# Single swaps in a nanobody against a bacterial PAS domain-containing protein

The surface that this nanobody covers on its target, a bacterial PAS domain-containing protein, spans a helical face and the neighbouring strands and loops, mixing nonpolar and charged side chains. All structures and binding effects described here, however plausible, are computed rather than measured.

Target sequence: MSIVSRAIPAKYNGIERRGLMDALDASQSLVWFDGAGVIVDANANALRLFSYGDGDILRQDYFALCGSNSKRILADKREWARISAGDMCHTERSYTAQDGREVWSSVNFAALKNDDGSTRRVLAMFNDMGRFAWKPNDVRWGGY

Starting nanobody: EVQLVESGGGLVQAGGSLRLSCVASGITFSDSYNAWYRQPPGNERDWVATIFEDSINYADSVKGRFTVSRDNAKNTLYLQMNSLEPEDTATYYCWDSDHKIWGQGTLVTVSS

A model of the two together, with the target as the first chain:
Amino acid sequence: MSIVSRAIPAKYNGIERRGLMDALDASQSLVWFDGAGVIVDANANALRLFSYGDGDILRQDYFALCGSNSKRILADKREWARISAGDMCHTERSYTAQDGREVWSSVNFAALKNDDGSTRRVLAMFNDMGRFAWKPNDVRWGGY
Amino acid sequence: EVQLVESGGGLVQAGGSLRLSCVASGITFSDSYNAWYRQPPGNERDWVATIFEDSINYADSVKGRFTVSRDNAKNTLYLQMNSLEPEDTATYYCWDSDHKIWGQGTLVTVSS
């Protein structure tokens, strides 16, 4: 199957496009990065996921979310280079909230590109995997 | 102490060129994400370009006109700006991701 659709926006009028963006905002934890990996925006879900107040997440970067230490920092930098180049669009790994809490996420990356193919921004969509959601025999299963 | 110092700004006519430099002390650029940002008068600081190893990216507004490079022996980051437009008028800042620091900035003014 090859759906090289022209961006499906042609199917949607302006009201429907705004509704889709609102639905994504409500359902996903979203973080926007510039090409250097600096956070330029994050939605309310992402602020809650990473335990940041408004404004506090701005000026942080991907490496702060990774919780990079001296052993990991070079690997995390190379990971970002692949993400920003569009060579890597998905990962499942732990991240670090502002309070030090471990955040296990399935993350999709979309490199928003210039006309010449260089990366203008990266949108990251974090799906909190939470160890409770993936433990079939956890007590929480009885409460669905 | 980690310090970044930008230089090379000035007044230039539209269509002209400038080369900005950013010299670092207390850090080594070769292991860092480094970037240029700019702040137009009365506006927010905007990302311009990023370099890490062989990975180079540009903001849409400068692609094809600006070139970022790094000389690791001189611990210096460069921004070559060609075909300058009045919209390029801004204070240009060097950025280091490891220390999350800016330089003091160098003013570029492009006159019509």

Residues are numbered sequentially along each chain, not by an antibody scheme. Each mutant carries one swap in the binder and is compared with the working design, the best sequence so far.

## Y33A

Y33A, in CDR1, is predicted to bind more weakly. The tyrosine lies against target F63, K77, W80 and A81 and hydrogen-bonds to the backbone of K77 and A81. Alanine reaches only K77, probably leaving this largely nonpolar patch underfilled.

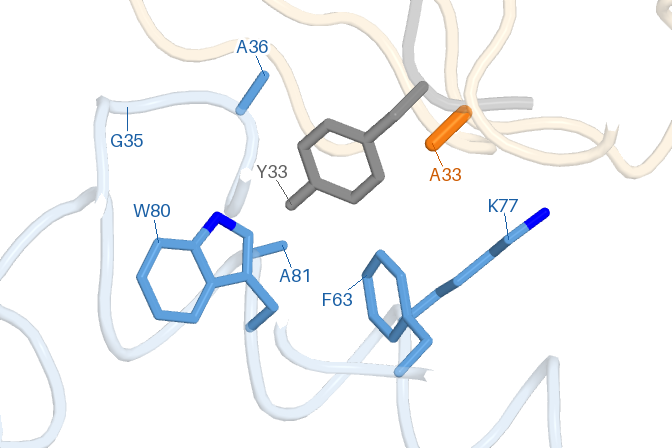
Y33A, with the old side chain in gray, the new one in orange and target residues, including F63, K77 and W80, in blue. In every panel, a dashed line is a polar contact in that particular model; the text follows the consensus of the predictions, so the two can differ.

## F52V

Computed binding goes down with F52V in CDR2. Phenylalanine rests on target K77 and R78, whereas valine keeps only K77, and binder Y33 shifts from target A81 toward A36. A broad ring seems better able to cover the two long basic side chains.

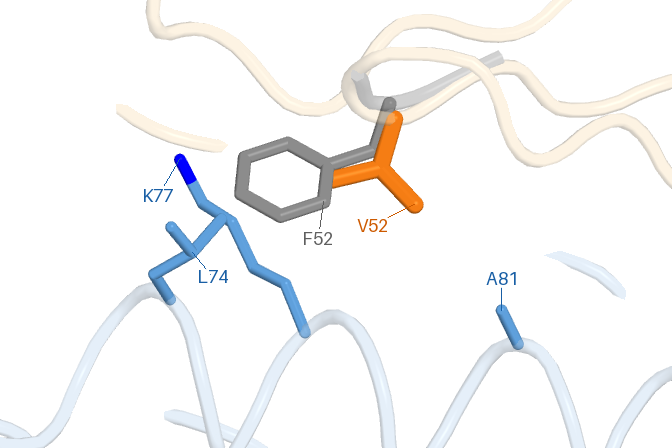
F52V near target L74, K77 and A81, with the old binder laid onto the new pose.

## Y33D

Y33D is predicted to be strongly deleterious. No reliable binding mode emerges, so the new contacts are unknown. Burying a charge beside target F63 and W80 is plausibly costly, even with K77 nearby.

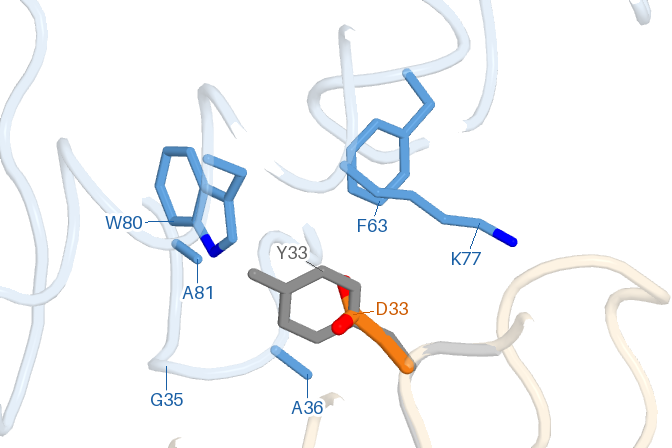
Y33D laid onto the earlier pose, near target F63, K77 and W80.

## Y33W

Y33W is predicted to be neutral, and tyrosine stays. Tryptophan covers the same four target residues plus A36, and trades two hydrogen bonds to the helix backbone for one to that of A36. The gains and losses may cancel.

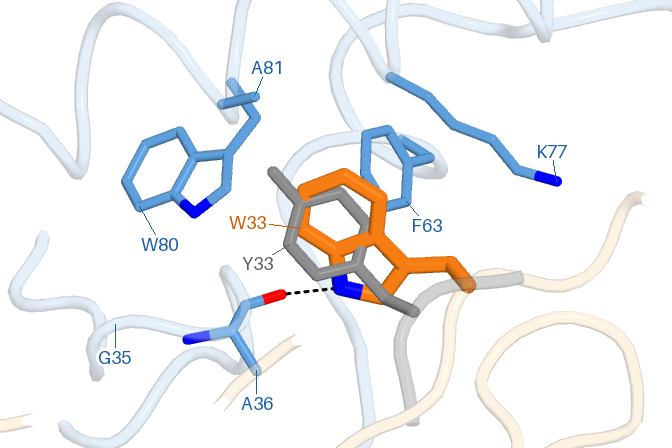
Y33W beside target A36, F63, K77 and W80.

## T50K

The modelled interaction gets much weaker with T50K in CDR2. Threonine fits against target G35 and A36 and hydrogen-bonds to the A36 backbone. The mutant cannot be placed with confidence; a long, charged side chain may not fit so close to this loop.

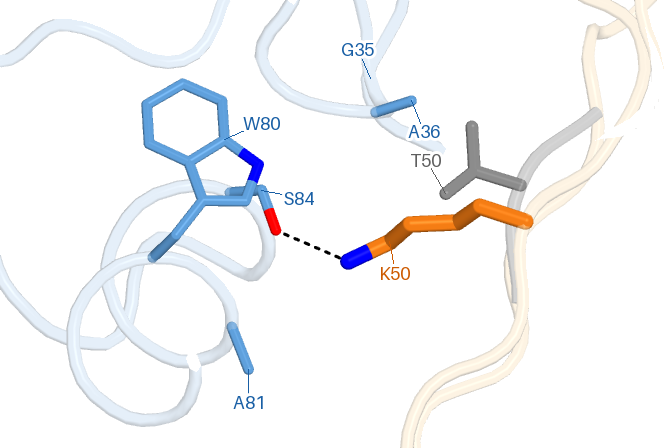
T50K near target G35, A36 and W80.

## D98Y

D98Y, in CDR3, underperforms by a wide margin in silico. The swap removes a salt bridge to target K77 and leaves the arrangement of the complex uncertain, suggesting that an aromatic ring cannot stand in for the negative charge.

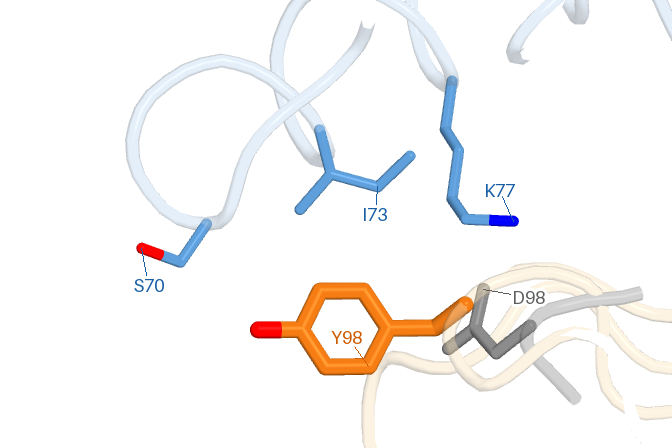
D98Y with target S70, I73 and K77.

## W95P

Computed binding drops sharply with W95P in CDR3. Tryptophan leans on target V38, and the mutant has no dependable pose. Proline removes that nonpolar surface and may also distort the binder's backbone, two effects that cannot be separated here.

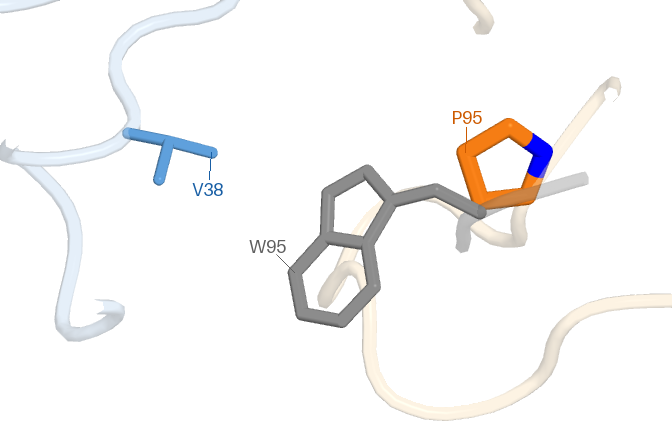
W95P next to target V38.

## F52T

F52T is predicted to bind far more weakly. The ring that covers target K77 and R78 is gone, and no convincing complex is found. Threonine is about the size of valine, so its polarity may account for the larger loss.

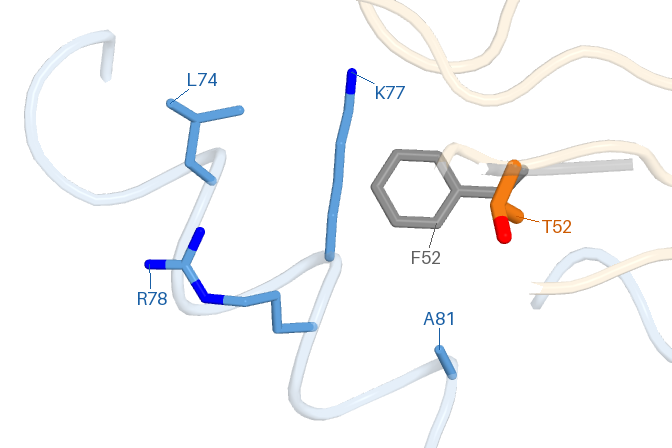
F52T facing target L74, K77, R78 and A81.

## S55A

S55A, in CDR2, is predicted to be beneficial and enters the working design. Serine only grazes target A81 and S84, and alanine only A81. A salt bridge appears elsewhere, between binder D46 and target R121, but the local contacts do not explain the gain.

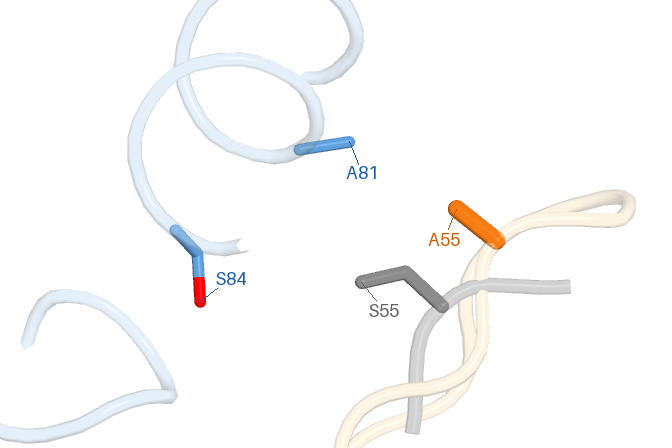
S55A near target A81 and S84.

## K100L

The modelled interaction becomes far weaker with K100L in CDR3. Lysine forms a salt bridge with target D61, which leucine cannot do, and the mutant's placement is unresolved. This charge pair probably helps to anchor the loop.

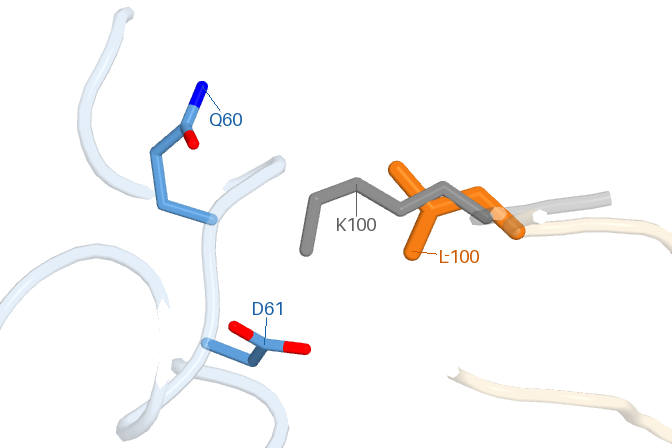
K100L beside target Q60 and D61.

## Y33L

Y33L is predicted to bind more tightly and is carried forward with S55A. Leucine keeps target F63 and K77, adds A36 and gives up W80 and A81. Binder T50 gains a hydrogen bond to the backbone of target G35, while the salt bridge to target R121 is lost. A compact hydrophobic side chain may seat the binder better against the loop.

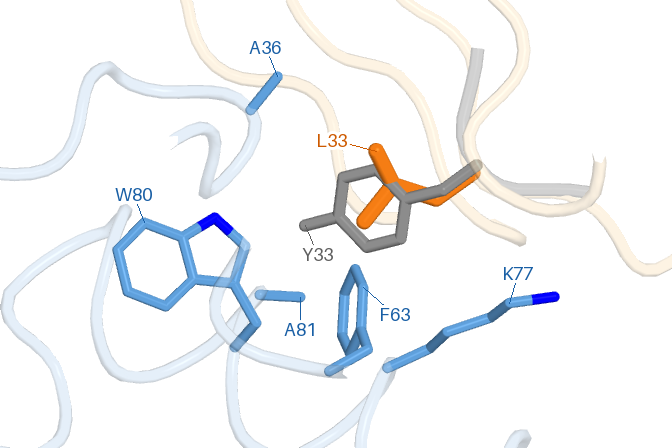
Y33L among target A36, F63, K77, W80 and A81.

## T50W

T50W underperforms in silico. Tryptophan retains the contacts with target G35 and A36, reaches A81 and hydrogen-bonds to S84, and the binder's framework gains contacts too. However, binder L33 loses target A36 and F63, and binder D31 loses its hydrogen bond to target K77. The added bulk appears to displace CDR1.

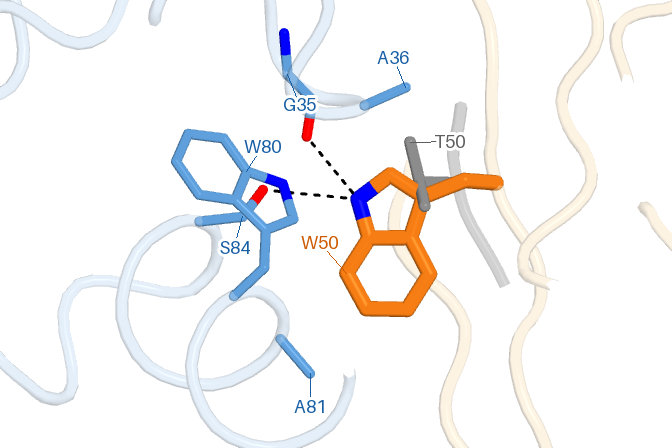
T50W with target G35, A36, A81 and S84.

## L33A

Computed binding falls steeply with L33A. Of leucine's target partners, A36, F63 and K77, alanine keeps only K77, and binder T50, F52 and W95 each lose a contact as well. As with Y33A, a methyl group seems too small for the site.

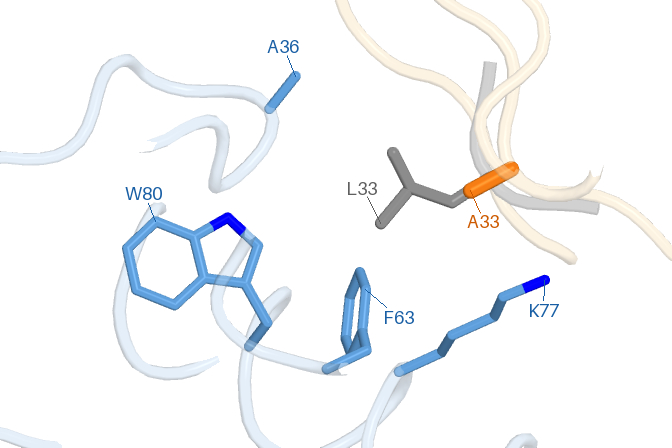
L33A near target A36, F63, K77 and W80.

## L33W

L33W is predicted to be deleterious. Tryptophan adds target W80 and A81 and a hydrogen bond to the A36 backbone, but binder T50 and W95 lose contact with that loop. This agrees with tryptophan merely matching tyrosine earlier, and suggests that a large ring gains its contacts at its neighbours' expense.

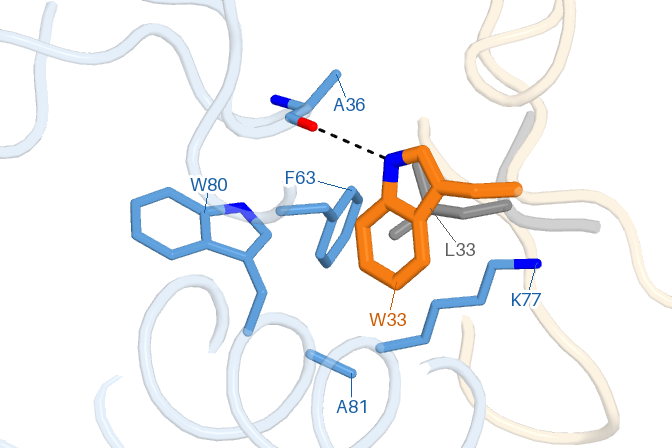
L33W against target A36, F63, K77, W80 and A81.

## L33M

Computed binding is essentially unchanged by L33M, so leucine stays. Methionine holds target F63 and K77 and exchanges A36 for W80. Its similar size and nonpolar character probably let it fill the same role.

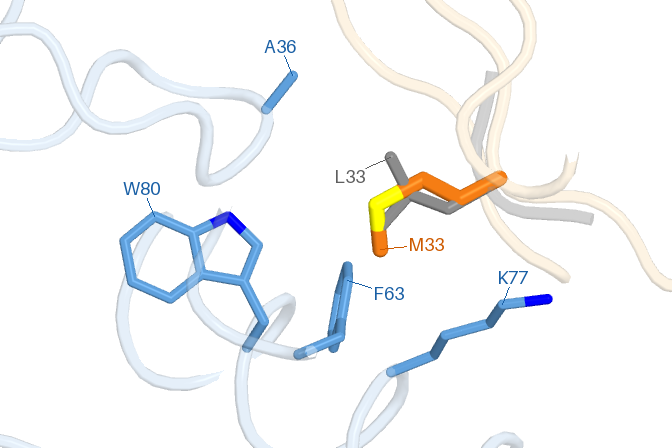
L33M beside target A36, F63, K77 and W80.

## L33H

L33H is predicted to bind much more weakly. Histidine touches target A36, F63 and K77 just as leucine does, although binder T50 and W95 lose contacts with the target loop. Those losses also accompany the milder L33W, so burying a polar ring may be the additional cost.

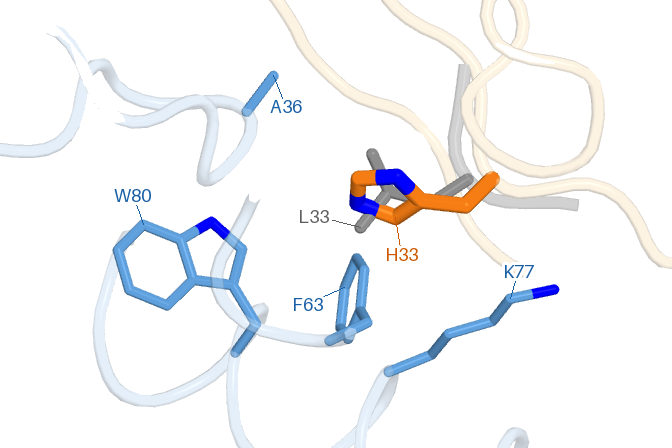
L33H facing target A36, F63, K77 and W80.

## A59V

The modelled interaction gets much stronger with A59V, at the end of CDR2, and the swap is kept. Alanine just brushes target S118, whereas valine settles against S118 and T119. Binder D46 now hydrogen-bonds to target T119 and pairs with R121, and binder D60 forms a backbone hydrogen bond with target G117. Binder T50 loses its hold on target G35 and A36, but the closer fit around S118 apparently outweighs this.

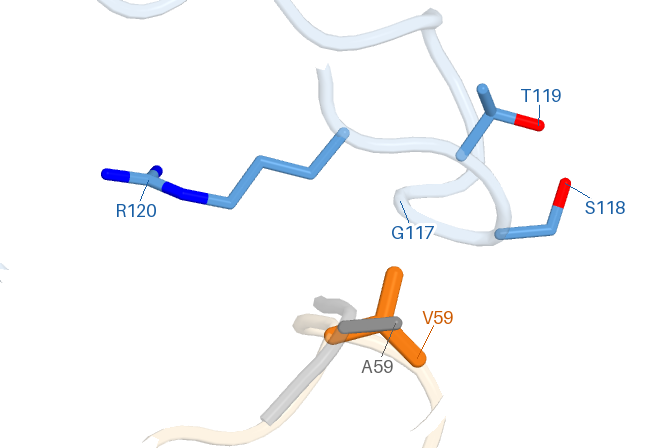
A59V with target G117, S118, T119 and R120.

## Y33L, S55A and A59V together

The best design overall carries these three swaps. It is predicted to bind far more tightly than the starting nanobody, with a confidently modelled interface.

Final nanobody: EVQLVESGGGLVQAGGSLRLSCVASGITFSDSLNAWYRQPPGNERDWVATIFEDAINYVDSVKGRFTVSRDNAKNTLYLQMNSLEPEDTATYYCWDSDHKIWGQGTLVTVSS

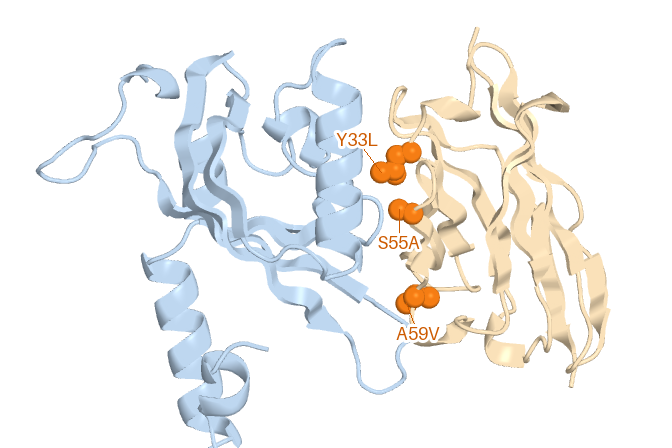
The whole final complex, with the target in pale blue, the binder in pale orange and the side chains changed by Y33L, S55A and A59V as orange spheres.

## What this target wants from a binder

The predictions favor a medium-sized hydrophobic residue, leucine or methionine, at binder position 33, facing target F63 and K77. Tyrosine and tryptophan serve less well there, and alanine, aspartate and histidine do poorly. They also favor valine over alanine at binder position 59, against target S118 and T119, and alanine over serine at 55, for reasons that remain unclear.

Around these positions, they favor keeping the ring of binder F52 over target K77 and R78, binder W95 on target V38, and the compact threonine at binder position 50. In CDR3, D98 and K100 supply charges that complement target K77 and D61, although each, like binder W95, is tested with only one replacement.

The changes to avoid are those that remove these CDR3 charges, shrink the ring at binder position 52, put proline at 95, or add length and bulk at 50. Extra contacts from a large side chain do not ensure tighter predicted binding, particularly when neighbouring residues lose theirs.